# Antibody substitutions against MPT63

The target was immunogenic protein MPT63 from Mycobacterium tuberculosis.

Target sequence: AYPITGKLGSELTMTDTVGQVVLGWKVSDLKSSTAVIPGYPVAGQVWEATATVNAIRGSVTPAVSQFNARTADGINYRVLWQAAGPDTISGATIPQGEQSTGKIYFDVTGPSPTIVAMNNGMEDLLIWEP

Starting antibody Fv, numbered sequentially along each chain: VH: QVQLQESGPGLVKPSETLSLTCTVSGFSSDDYAIHWVRQAPGKGLEWLGVIYSEGIIVYNTPFTSRLTISVDTSKNQFSLKLSSVTAADTAVYYCARQEEGWDYHWGQGTLVTVSS VL: EIVLTQSPDFQSVTPKEKVTITCRASQSVRTYLHWYQQKPDQSPKLLIKHASTLESGIPSRFSGSGSGTDFTLTINSLEAEDAATYYCQQLYTAELTFGQGTKLEIK

The predicted pose of the binder on its target:
Amino acid sequence: AYPITGKLGSELTMTDTVGQVVLGWKVSDLKSSTAVIPGYPVAGQVWEATATVNAIRGSVTPAVSQFNARTADGINYRVLWQAAGPDTISGATIPQGEQSTGKIYFDVTGPSPTIVAMNNGMEDLLIWEP
Amino acid sequence: QVQLQESGPGLVKPSETLSLTCTVSGFSSDDYAIHWVRQAPGKGLEWLGVIYSEGIIVYNTPFTSRLTISVDTSKNQFSLKLSSVTAADTAVYYCARQEEGWDYHWGQGTLVTVSS
Amino acid sequence: EIVLTQSPDFQSVTPKEKVTITCRASQSVRTYLHWYQQKPDQSPKLLIKHASTLESGIPSRFSGSGSGTDFTLTINSLEAEDAATYYCQQLYTAELTFGQGTKLEIK
């Protein structure tokens, strides 16, 4: 049952709807960033985190756009999918037993976030908290 | 399998407002941007602006007083309005969908002629 | 505003020869530059993204290089179907810009 919650830096596992694919996500190092987000009109302070996806069983095509940085009071800042580039987490399919690591970026226009959440548009799936 | 179809009036009189729609089908992601680009006959490509799925809009600066970009998400329809048109606004108008990873899908374009 | 200047504006080319088109930016765009091909009466087609990454389905005779302000599109062995107009586009700023275009014709 979702959400699955853990500490920032821990790997949280999830499965596809039929149970054939198992993957782990790790999110760490949530902090403000000096990165310039090309091609996007950033309004607030850029923040970043490091994400790692691990294909535990089966091949995984990661849903890299589902991340939110979240405040303790529940304000969400959606990941800047527009920041895609050489240092960002890739959505490319990875074979079983392999992993992929990259940055995710957020436009923080209000209070500082402390939580990262993966949300599929309807419900939280994974939550990383301090 | 994303498909974009521009539609508009074909002919617009000077000083009036040019209105176009871009209908998008075959969505692959909820995270996208729709760009508007035009090309006057025999000329190069000119970027007009973009609307992001989260609602942010950026206009090309010379057009900020005349250009309005909007969306009706219930119909997957994107609109461009350009006011106070002149003959210089005669062009083929394209919409293009940007998805994550900088993949682009272009419409076929629609010619709009500004003439009395 | 970042201005992109392409060179040459026009080139008449022979099949199977190497063709080089340049794009110079008025200020650094790092590697955030795309190359497009446009044939008459068609929509632009993405060839190269991020200065050097070949788009899926594009023949390997096309390549891109450069960073900062100076960029090059190369066609190593020109085919007749490569007759088209080529545009660079910068994506470094929130307001995107295109180069003025380079037209290639056969012979």

None of these antibodies was made or assayed, so every structure and binding effect is a prediction.

## Round 1: heavy-chain D31L + E99Y + light-chain Y32V

Heavy-chain D31L + E99Y + light-chain Y32V was predicted to bind better than the start and became the best design so far. Heavy-chain Leu31 still lay against target Trp81, but gave up the aspartate's hydrogen bond to target Ser65 and salt bridge to Arg78. Heavy-chain residue 99 only grazed Trp81 in either form, and heavy-chain Glu54 lost a hydrogen bond to target Tyr40.

Light-chain Val32 kept the tyrosine's contact with target Pro38 and added Val36, a nonpolar pair suited to valine, while light-chain Arg30 gained a hydrogen bond to the backbone of target Thr34. This round could not assign the gain to any one substitution.

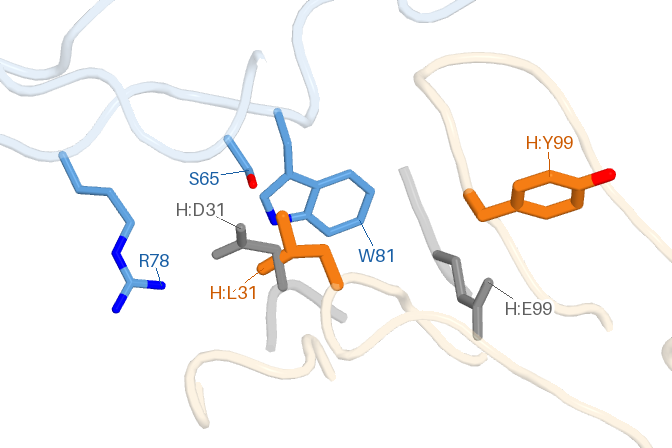
Heavy-chain D31L + E99Y, with old side chains in gray, new ones in orange, and target Ser65, Arg78 and Trp81 in blue. Here and below, any dashes link polar atoms that lie close in one sampled model; the discussion ignores those that don't recur across predictions.

## Round 2: heavy-chain W102F

Heavy-chain W102F left predicted binding about unchanged and was not kept. The tryptophan had rested on target Ala84 and Gly85, whereas the smaller phenylalanine found no lasting contact. New packing of heavy-chain Leu31 on target Ser65 and heavy-chain Tyr52 on target Trp81 may have compensated.

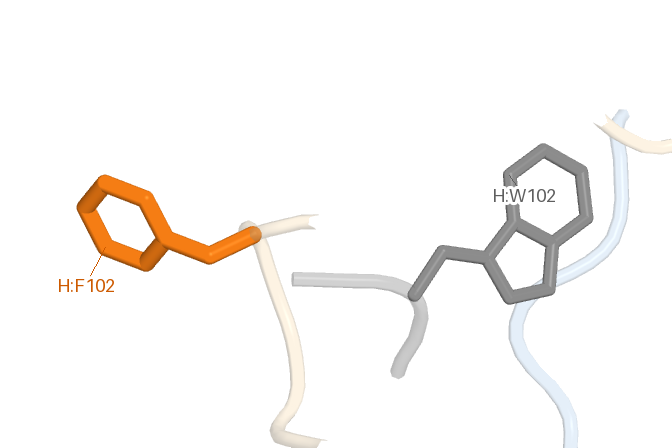
Heavy-chain W102F, with the old binder laid onto the new pose.

## Round 3: heavy-chain Q98H

Heavy-chain Q98H came out behind in the prediction and was dropped. Glutamine had brushed target Trp81 and Gln82, and histidine touched Gln82 and Ala84 just as lightly. Heavy-chain Tyr99 and Glu100 gained contacts, but heavy-chain Trp102 left target Gly85. A rigid ring may have fitted this loop less well than a flexible chain.

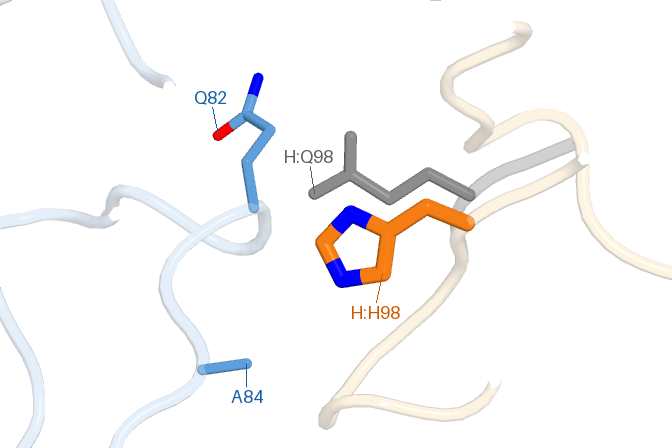
Heavy-chain Q98H beside target Gln82 and Ala84.

## Round 4: light-chain T93H

Light-chain T93H was predicted to destabilize the complex severely, so threonine stayed. It had only skimmed target Gly39, yet with histidine the antibody could not be placed reliably. The larger ring might have crowded this target loop, although there were no dependable new contacts to confirm it.

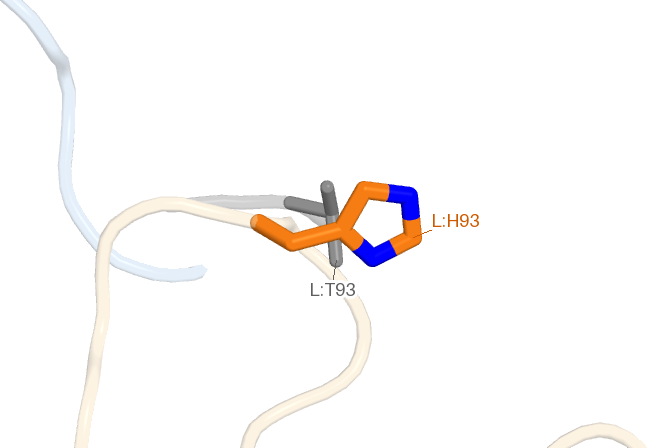
A close-up of light-chain T93H.

## Round 5: heavy-chain G101S

Heavy-chain G101S was expected to hurt binding greatly and was rejected. The glycine had lain just within reach of target Trp81 through Ala84, and the serine variant had no trustworthy pose. Glycine fits tight spaces and allows backbone angles that other residues resist, and either property could have mattered here.

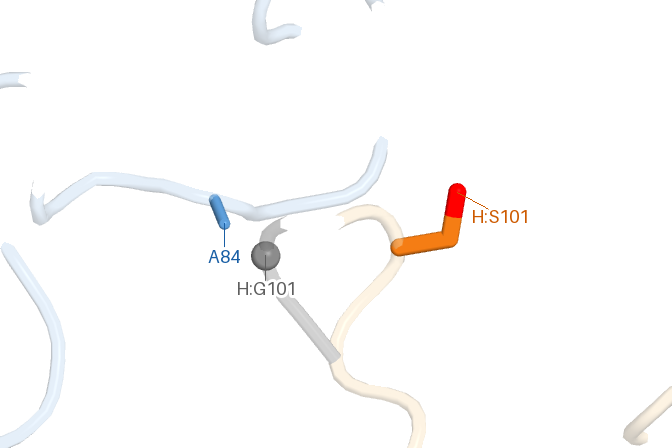
Heavy-chain G101S near target Ala84, with the old binder laid onto the new pose.

## Round 6: heavy-chain Q98F

Heavy-chain Q98F was predicted to bind far worse than the best design so far and was discarded. Glutamine's light contact with target Trp81 and Gln82 gave way to a complex too uncertain to interpret. Together with histidine, phenylalanine suggested that rings fitted poorly here, even with an aromatic target residue nearby.

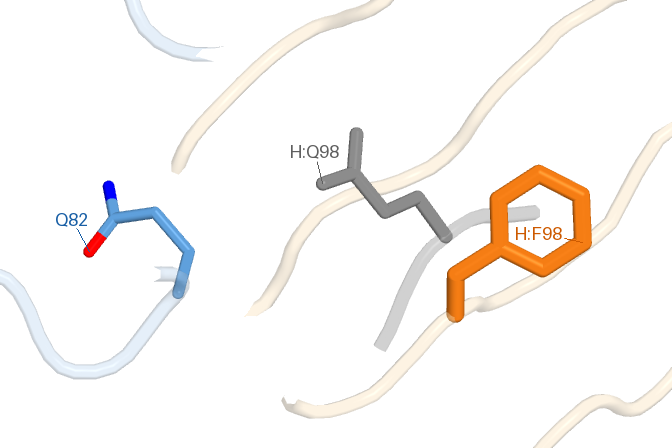
Heavy-chain Q98F beside target Gln82.

## Round 7: light-chain H50W

Light-chain H50W came out about level in the prediction, and histidine was retained. Tryptophan preserved the hydrogen bond to the backbone of target Ala84 and spread over Pro38, Ala84, Gly85 and Pro86. Heavy-chain Ala33 and Gly101 gained contacts with target Trp81, while heavy-chain Glu54 stopped packing against it.

Both side chains have a ring NH, which could account for the shared hydrogen bond. The contacts did not explain why the extra packing brought no benefit.

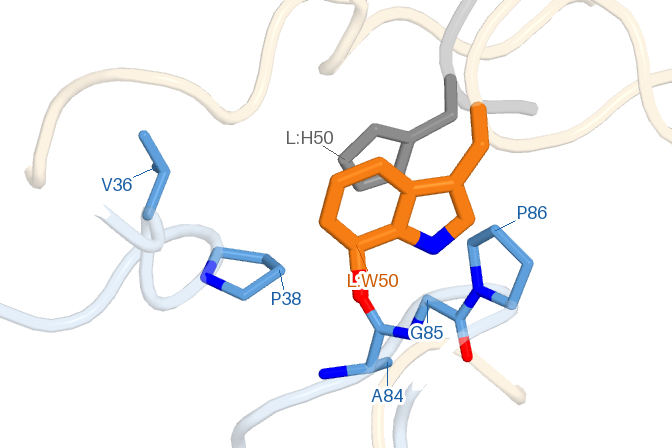
Light-chain H50W among target Val36, Pro38, Ala84, Gly85 and Pro86.

## Round 8: heavy-chain L31V + A33V

Heavy-chain L31V + A33V fell far behind in the prediction and was dropped. The leucine had leaned on target Trp81 and the alanine had just reached it, but the double valine variant could not be positioned with confidence. Valine branches close to the backbone and might have crowded the loop at either site.

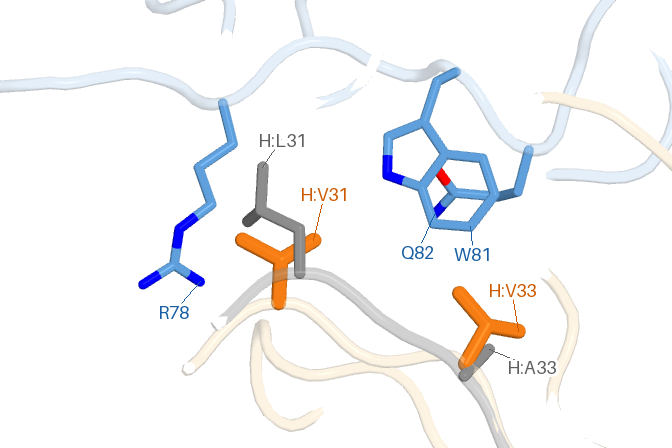
Heavy-chain L31V + A33V near target Arg78, Trp81 and Gln82, with the old binder laid onto the new pose.

## Round 9: heavy-chain E54D + Q98W

Heavy-chain E54D + Q98W was predicted to destabilize the complex greatly and was not kept. Heavy-chain Glu54 had hydrogen-bonded to target Trp81 and Gln82, both also brushed by heavy-chain Gln98. No reliable new pose emerged. The shorter aspartate may have fallen short of its partners, but another ring at position 98 could alone have caused the loss.

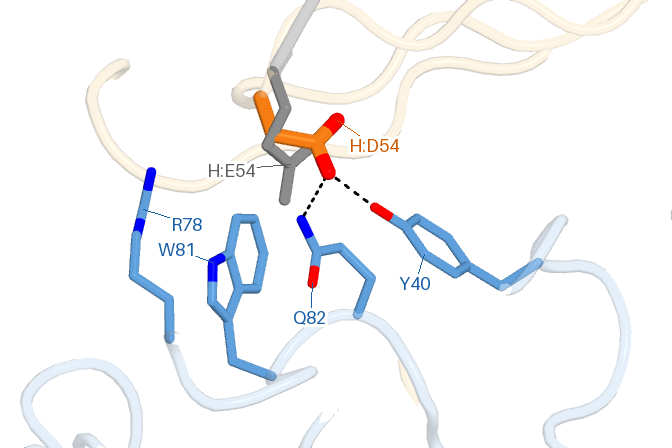
Heavy-chain E54D with target Tyr40, Arg78, Trp81 and Gln82.

## Round 10: heavy-chain Y52N + W102F + light-chain R30L

Heavy-chain Y52N + W102F + light-chain R30L was expected to hurt binding and was set aside. Heavy-chain Tyr52 had hydrogen-bonded to the backbone of target Gly39 and packed against Tyr40 and Gln82, spanning two loops. Asparagine engaged only target Trp81 and Gln82, with a hydrogen bond to the latter.

The whole pose shifted. Heavy-chain residue 102 moved from target Ala84 and Gly85 to Gly91, and light-chain residue 30 left target Thr34 and Val36 for Pro86, Asp87 and Thr88. Losing the hydrogen bonds to target Thr34 and Gly39 may have let the antibody slide.

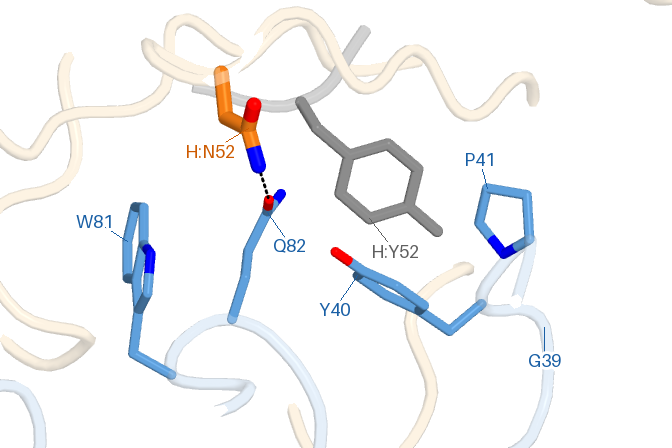
Heavy-chain Y52N with target Gly39, Tyr40, Pro41, Trp81 and Gln82.

## Round 11: heavy-chain Q98L

With heavy-chain Q98L, the antibody was predicted to bind far worse, and glutamine stayed. The faint contacts with target Trp81 and Gln82 were replaced by no credible arrangement. Leucine has no ring, so the difficulty at this position might instead have been side-chain width or the loss of the amide.

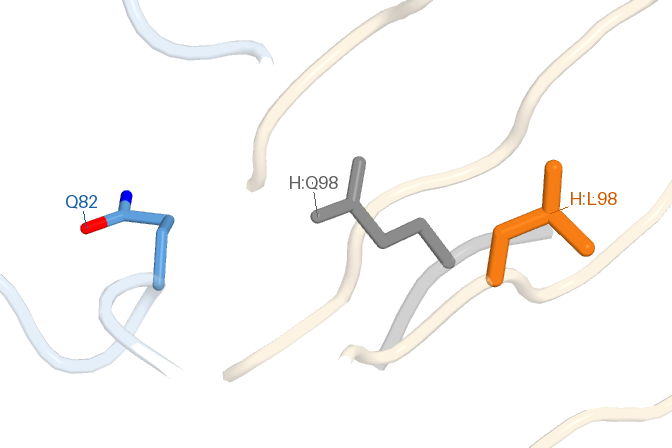
Heavy-chain Q98L beside target Gln82.

## Round 12: heavy-chain Q98M

Heavy-chain Q98M was expected neither to help nor to hurt appreciably and was not adopted. Methionine lacked even glutamine's slight hold on target Trp81 and Gln82. Heavy-chain Tyr52 and Tyr99 gained contacts with Trp81, while heavy-chain Trp102 lost target Ala84 and Gly85.

This tolerance suggested that shape mattered more than the amide. Methionine and glutamine are both unbranched at the gamma carbon, where histidine, phenylalanine, tryptophan and leucine all fork.

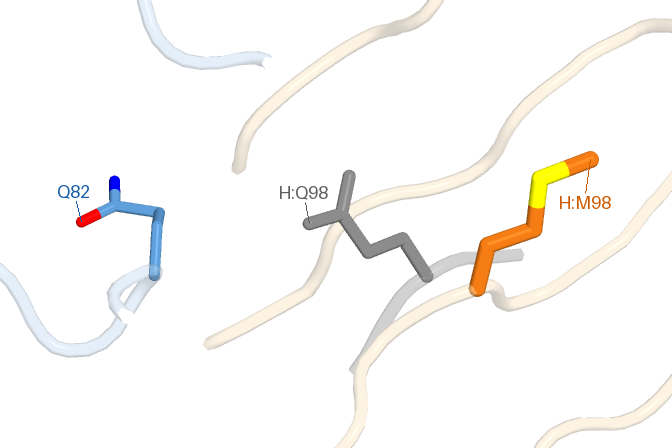
Heavy-chain Q98M beside target Gln82.

## Round 13: heavy-chain I56P + light-chain A94S

Heavy-chain I56P + light-chain A94S was predicted to destabilize the complex and was dropped. The isoleucine had packed against target Tyr40, whereas proline scarcely reached Tyr40 and Pro41. Serine kept the alanine's contact with target Pro41.

Despite some new packing elsewhere, heavy-chain Trp102 left target Ala84 and Gly85, and light-chain Arg30 lost its hydrogen bond to target Thr34. Poorer coverage of Tyr40, a constrained backbone or a hydroxyl against nonpolar Pro41 could each have contributed.

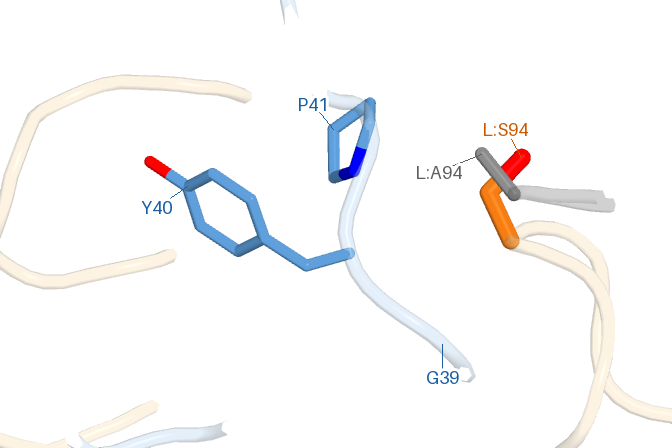
Light-chain A94S beside target Gly39, Tyr40 and Pro41.

## Round 14: heavy-chain Y52F + light-chain T93S

Heavy-chain Y52F + light-chain T93S came out ahead in the prediction and became the best design so far. Lacking the hydroxyl, heavy-chain Phe52 lost the hydrogen bond to target Gly39, but it kept Tyr40 and Gln82 and added Pro41 and Trp81. Light-chain Ser93, like threonine, only grazed target Gly39. Heavy-chain Leu31 and Gln98 gained packing on target Arg78 and Trp81 respectively, while heavy-chain Trp102 lost target Gly85.

A nonpolar ring may have settled better between the two target loops, although the serine's share of the gain could not be separated.

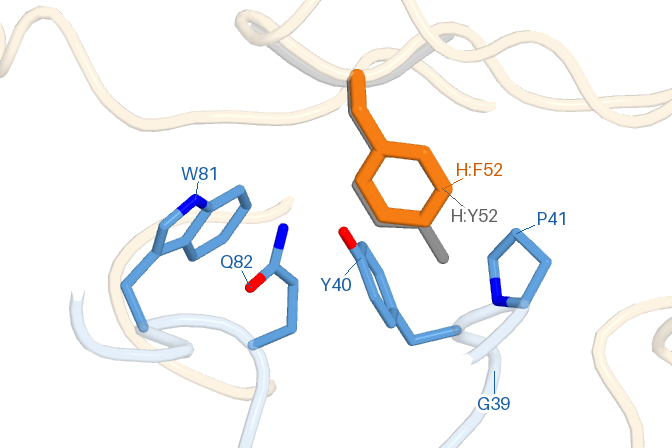
Heavy-chain Y52F among target Gly39, Tyr40, Pro41, Trp81 and Gln82.

## Round 15: heavy-chain L31D + light-chain V32N

Heavy-chain L31D + light-chain V32N was predicted to bind about as well as the best design so far and was not carried forward. The aspartate replaced leucine's packing on target Arg78 with a salt bridge and stayed against Trp81. The asparagine kept target Pro38 but lost valine's contact with Val36, and light-chain Arg30 lost its hydrogen bond to target Thr34. Gains and losses may have cancelled.

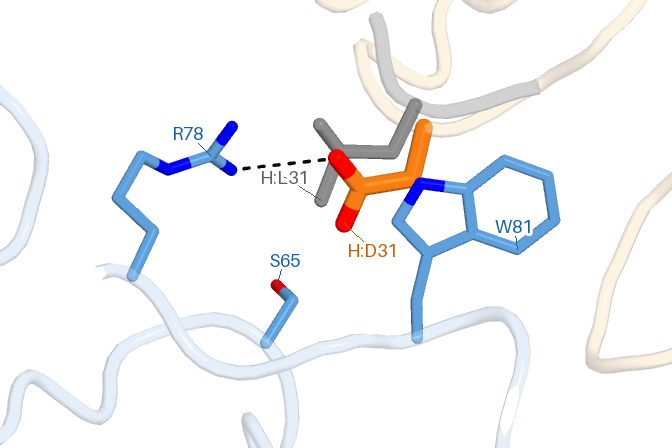
Heavy-chain L31D with target Ser65, Arg78 and Trp81.

## Round 16: heavy-chain L31D

Heavy-chain L31D alone was expected to help slightly and gave the best design so far. Leucine had touched target Arg78 and Trp81, whereas aspartate packed only on Trp81 and formed no salt bridge this time, so the contacts did not explain the gain.

Because this restored the starting residue, leucine had probably not driven the improvement in round 1. The comparison with round 15 also hinted that valine suited light-chain position 32 a little better than asparagine.

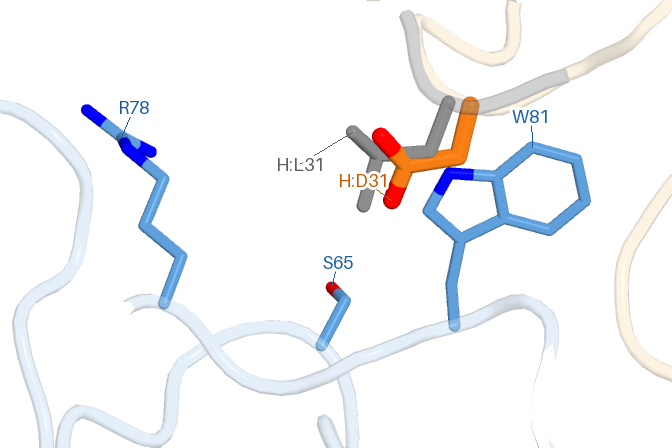
Heavy-chain L31D near target Ser65, Arg78 and Trp81.

## Round 17: light-chain L91F

Light-chain L91F was predicted to bind worse and was rejected. Both residues packed against target Pro38 and made a backbone-to-backbone hydrogen bond with Gly39. Elsewhere, heavy-chain Trp102 gained hydrogen bonds to the backbone of target Pro38 and Gln82, but heavy-chain Phe52 lost target Tyr40, Pro41 and Trp81. The added bulk may have preserved the local contacts at the expense of the heavy-chain fit.

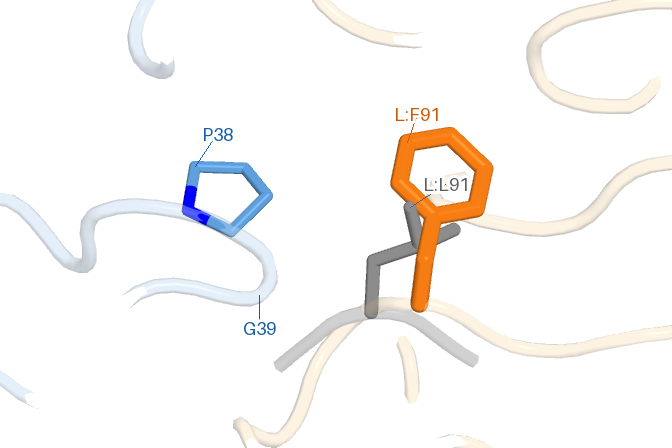
Light-chain L91F beside target Pro38 and Gly39.

## The final design: heavy-chain Y52F + E99Y + light-chain Y32V + T93S

The design from round 16 was the best overall. It was predicted to bind far better than the start, with moderate confidence in its modelled interface.

Final sequence: VH: QVQLQESGPGLVKPSETLSLTCTVSGFSSDDYAIHWVRQAPGKGLEWLGVIFSEGIIVYNTPFTSRLTISVDTSKNQFSLKLSSVTAADTAVYYCARQYEGWDYHWGQGTLVTVSS VL: EIVLTQSPDFQSVTPKEKVTITCRASQSVRTVLHWYQQKPDQSPKLLIKHASTLESGIPSRFSGSGSGTDFTLTINSLEAEDAATYYCQQLYSAELTFGQGTKLEIK

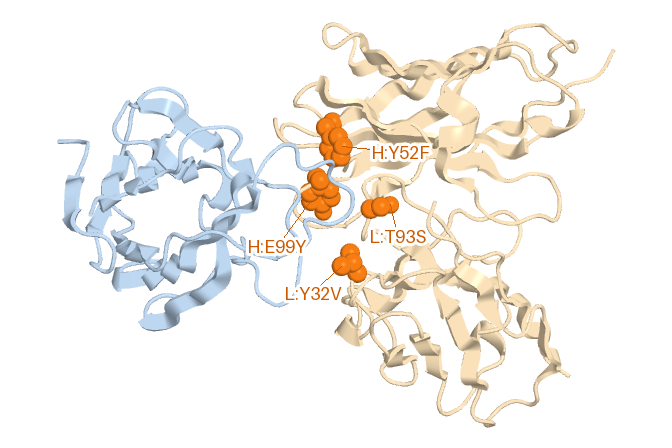
The final complex, with the target in pale blue, the binder in pale orange and side chains that differ from the start as orange spheres.

## What the predictions favored against MPT63

The predictions favored an antibody that held two target loops together. On the loop from Thr34 to Pro41, they favored mostly nonpolar packing: light-chain Val32, Leu91 and Tyr92 around target Val36 and Pro38, and heavy-chain Ile56 and Val58 with light-chain Ala94 around target Tyr40 and Pro41. Light-chain Arg30 and Leu91 added hydrogen bonds to that loop's backbone.

On the target loop from Trp81 to Pro86, heavy-chain Asp31 and Gln98 lay against Trp81, and the long polar side chain of heavy-chain Glu54 hydrogen-bonded to Trp81 and Gln82. Target Ala84 met heavy-chain Trp102, where phenylalanine was tolerated, and light-chain His50, where another hydrogen-bonding ring served about equally. An aromatic ring at heavy-chain position 52 bridged both loops, with phenylalanine favored when paired with light-chain Ser93.

Lightly touching positions were among the most sensitive. The predictions favored glycine at heavy-chain 101, slender glutamine or methionine at heavy-chain 98, and small serine or threonine at light-chain 93. They disfavored the combinations that included heavy-chain L31V + A33V, E54D, Y52N or I56P, though none of those substitutions was tested alone. The clearest things to avoid were rings or leucine at heavy-chain 98, and added bulk at heavy-chain 101 or light-chain 91 and 93.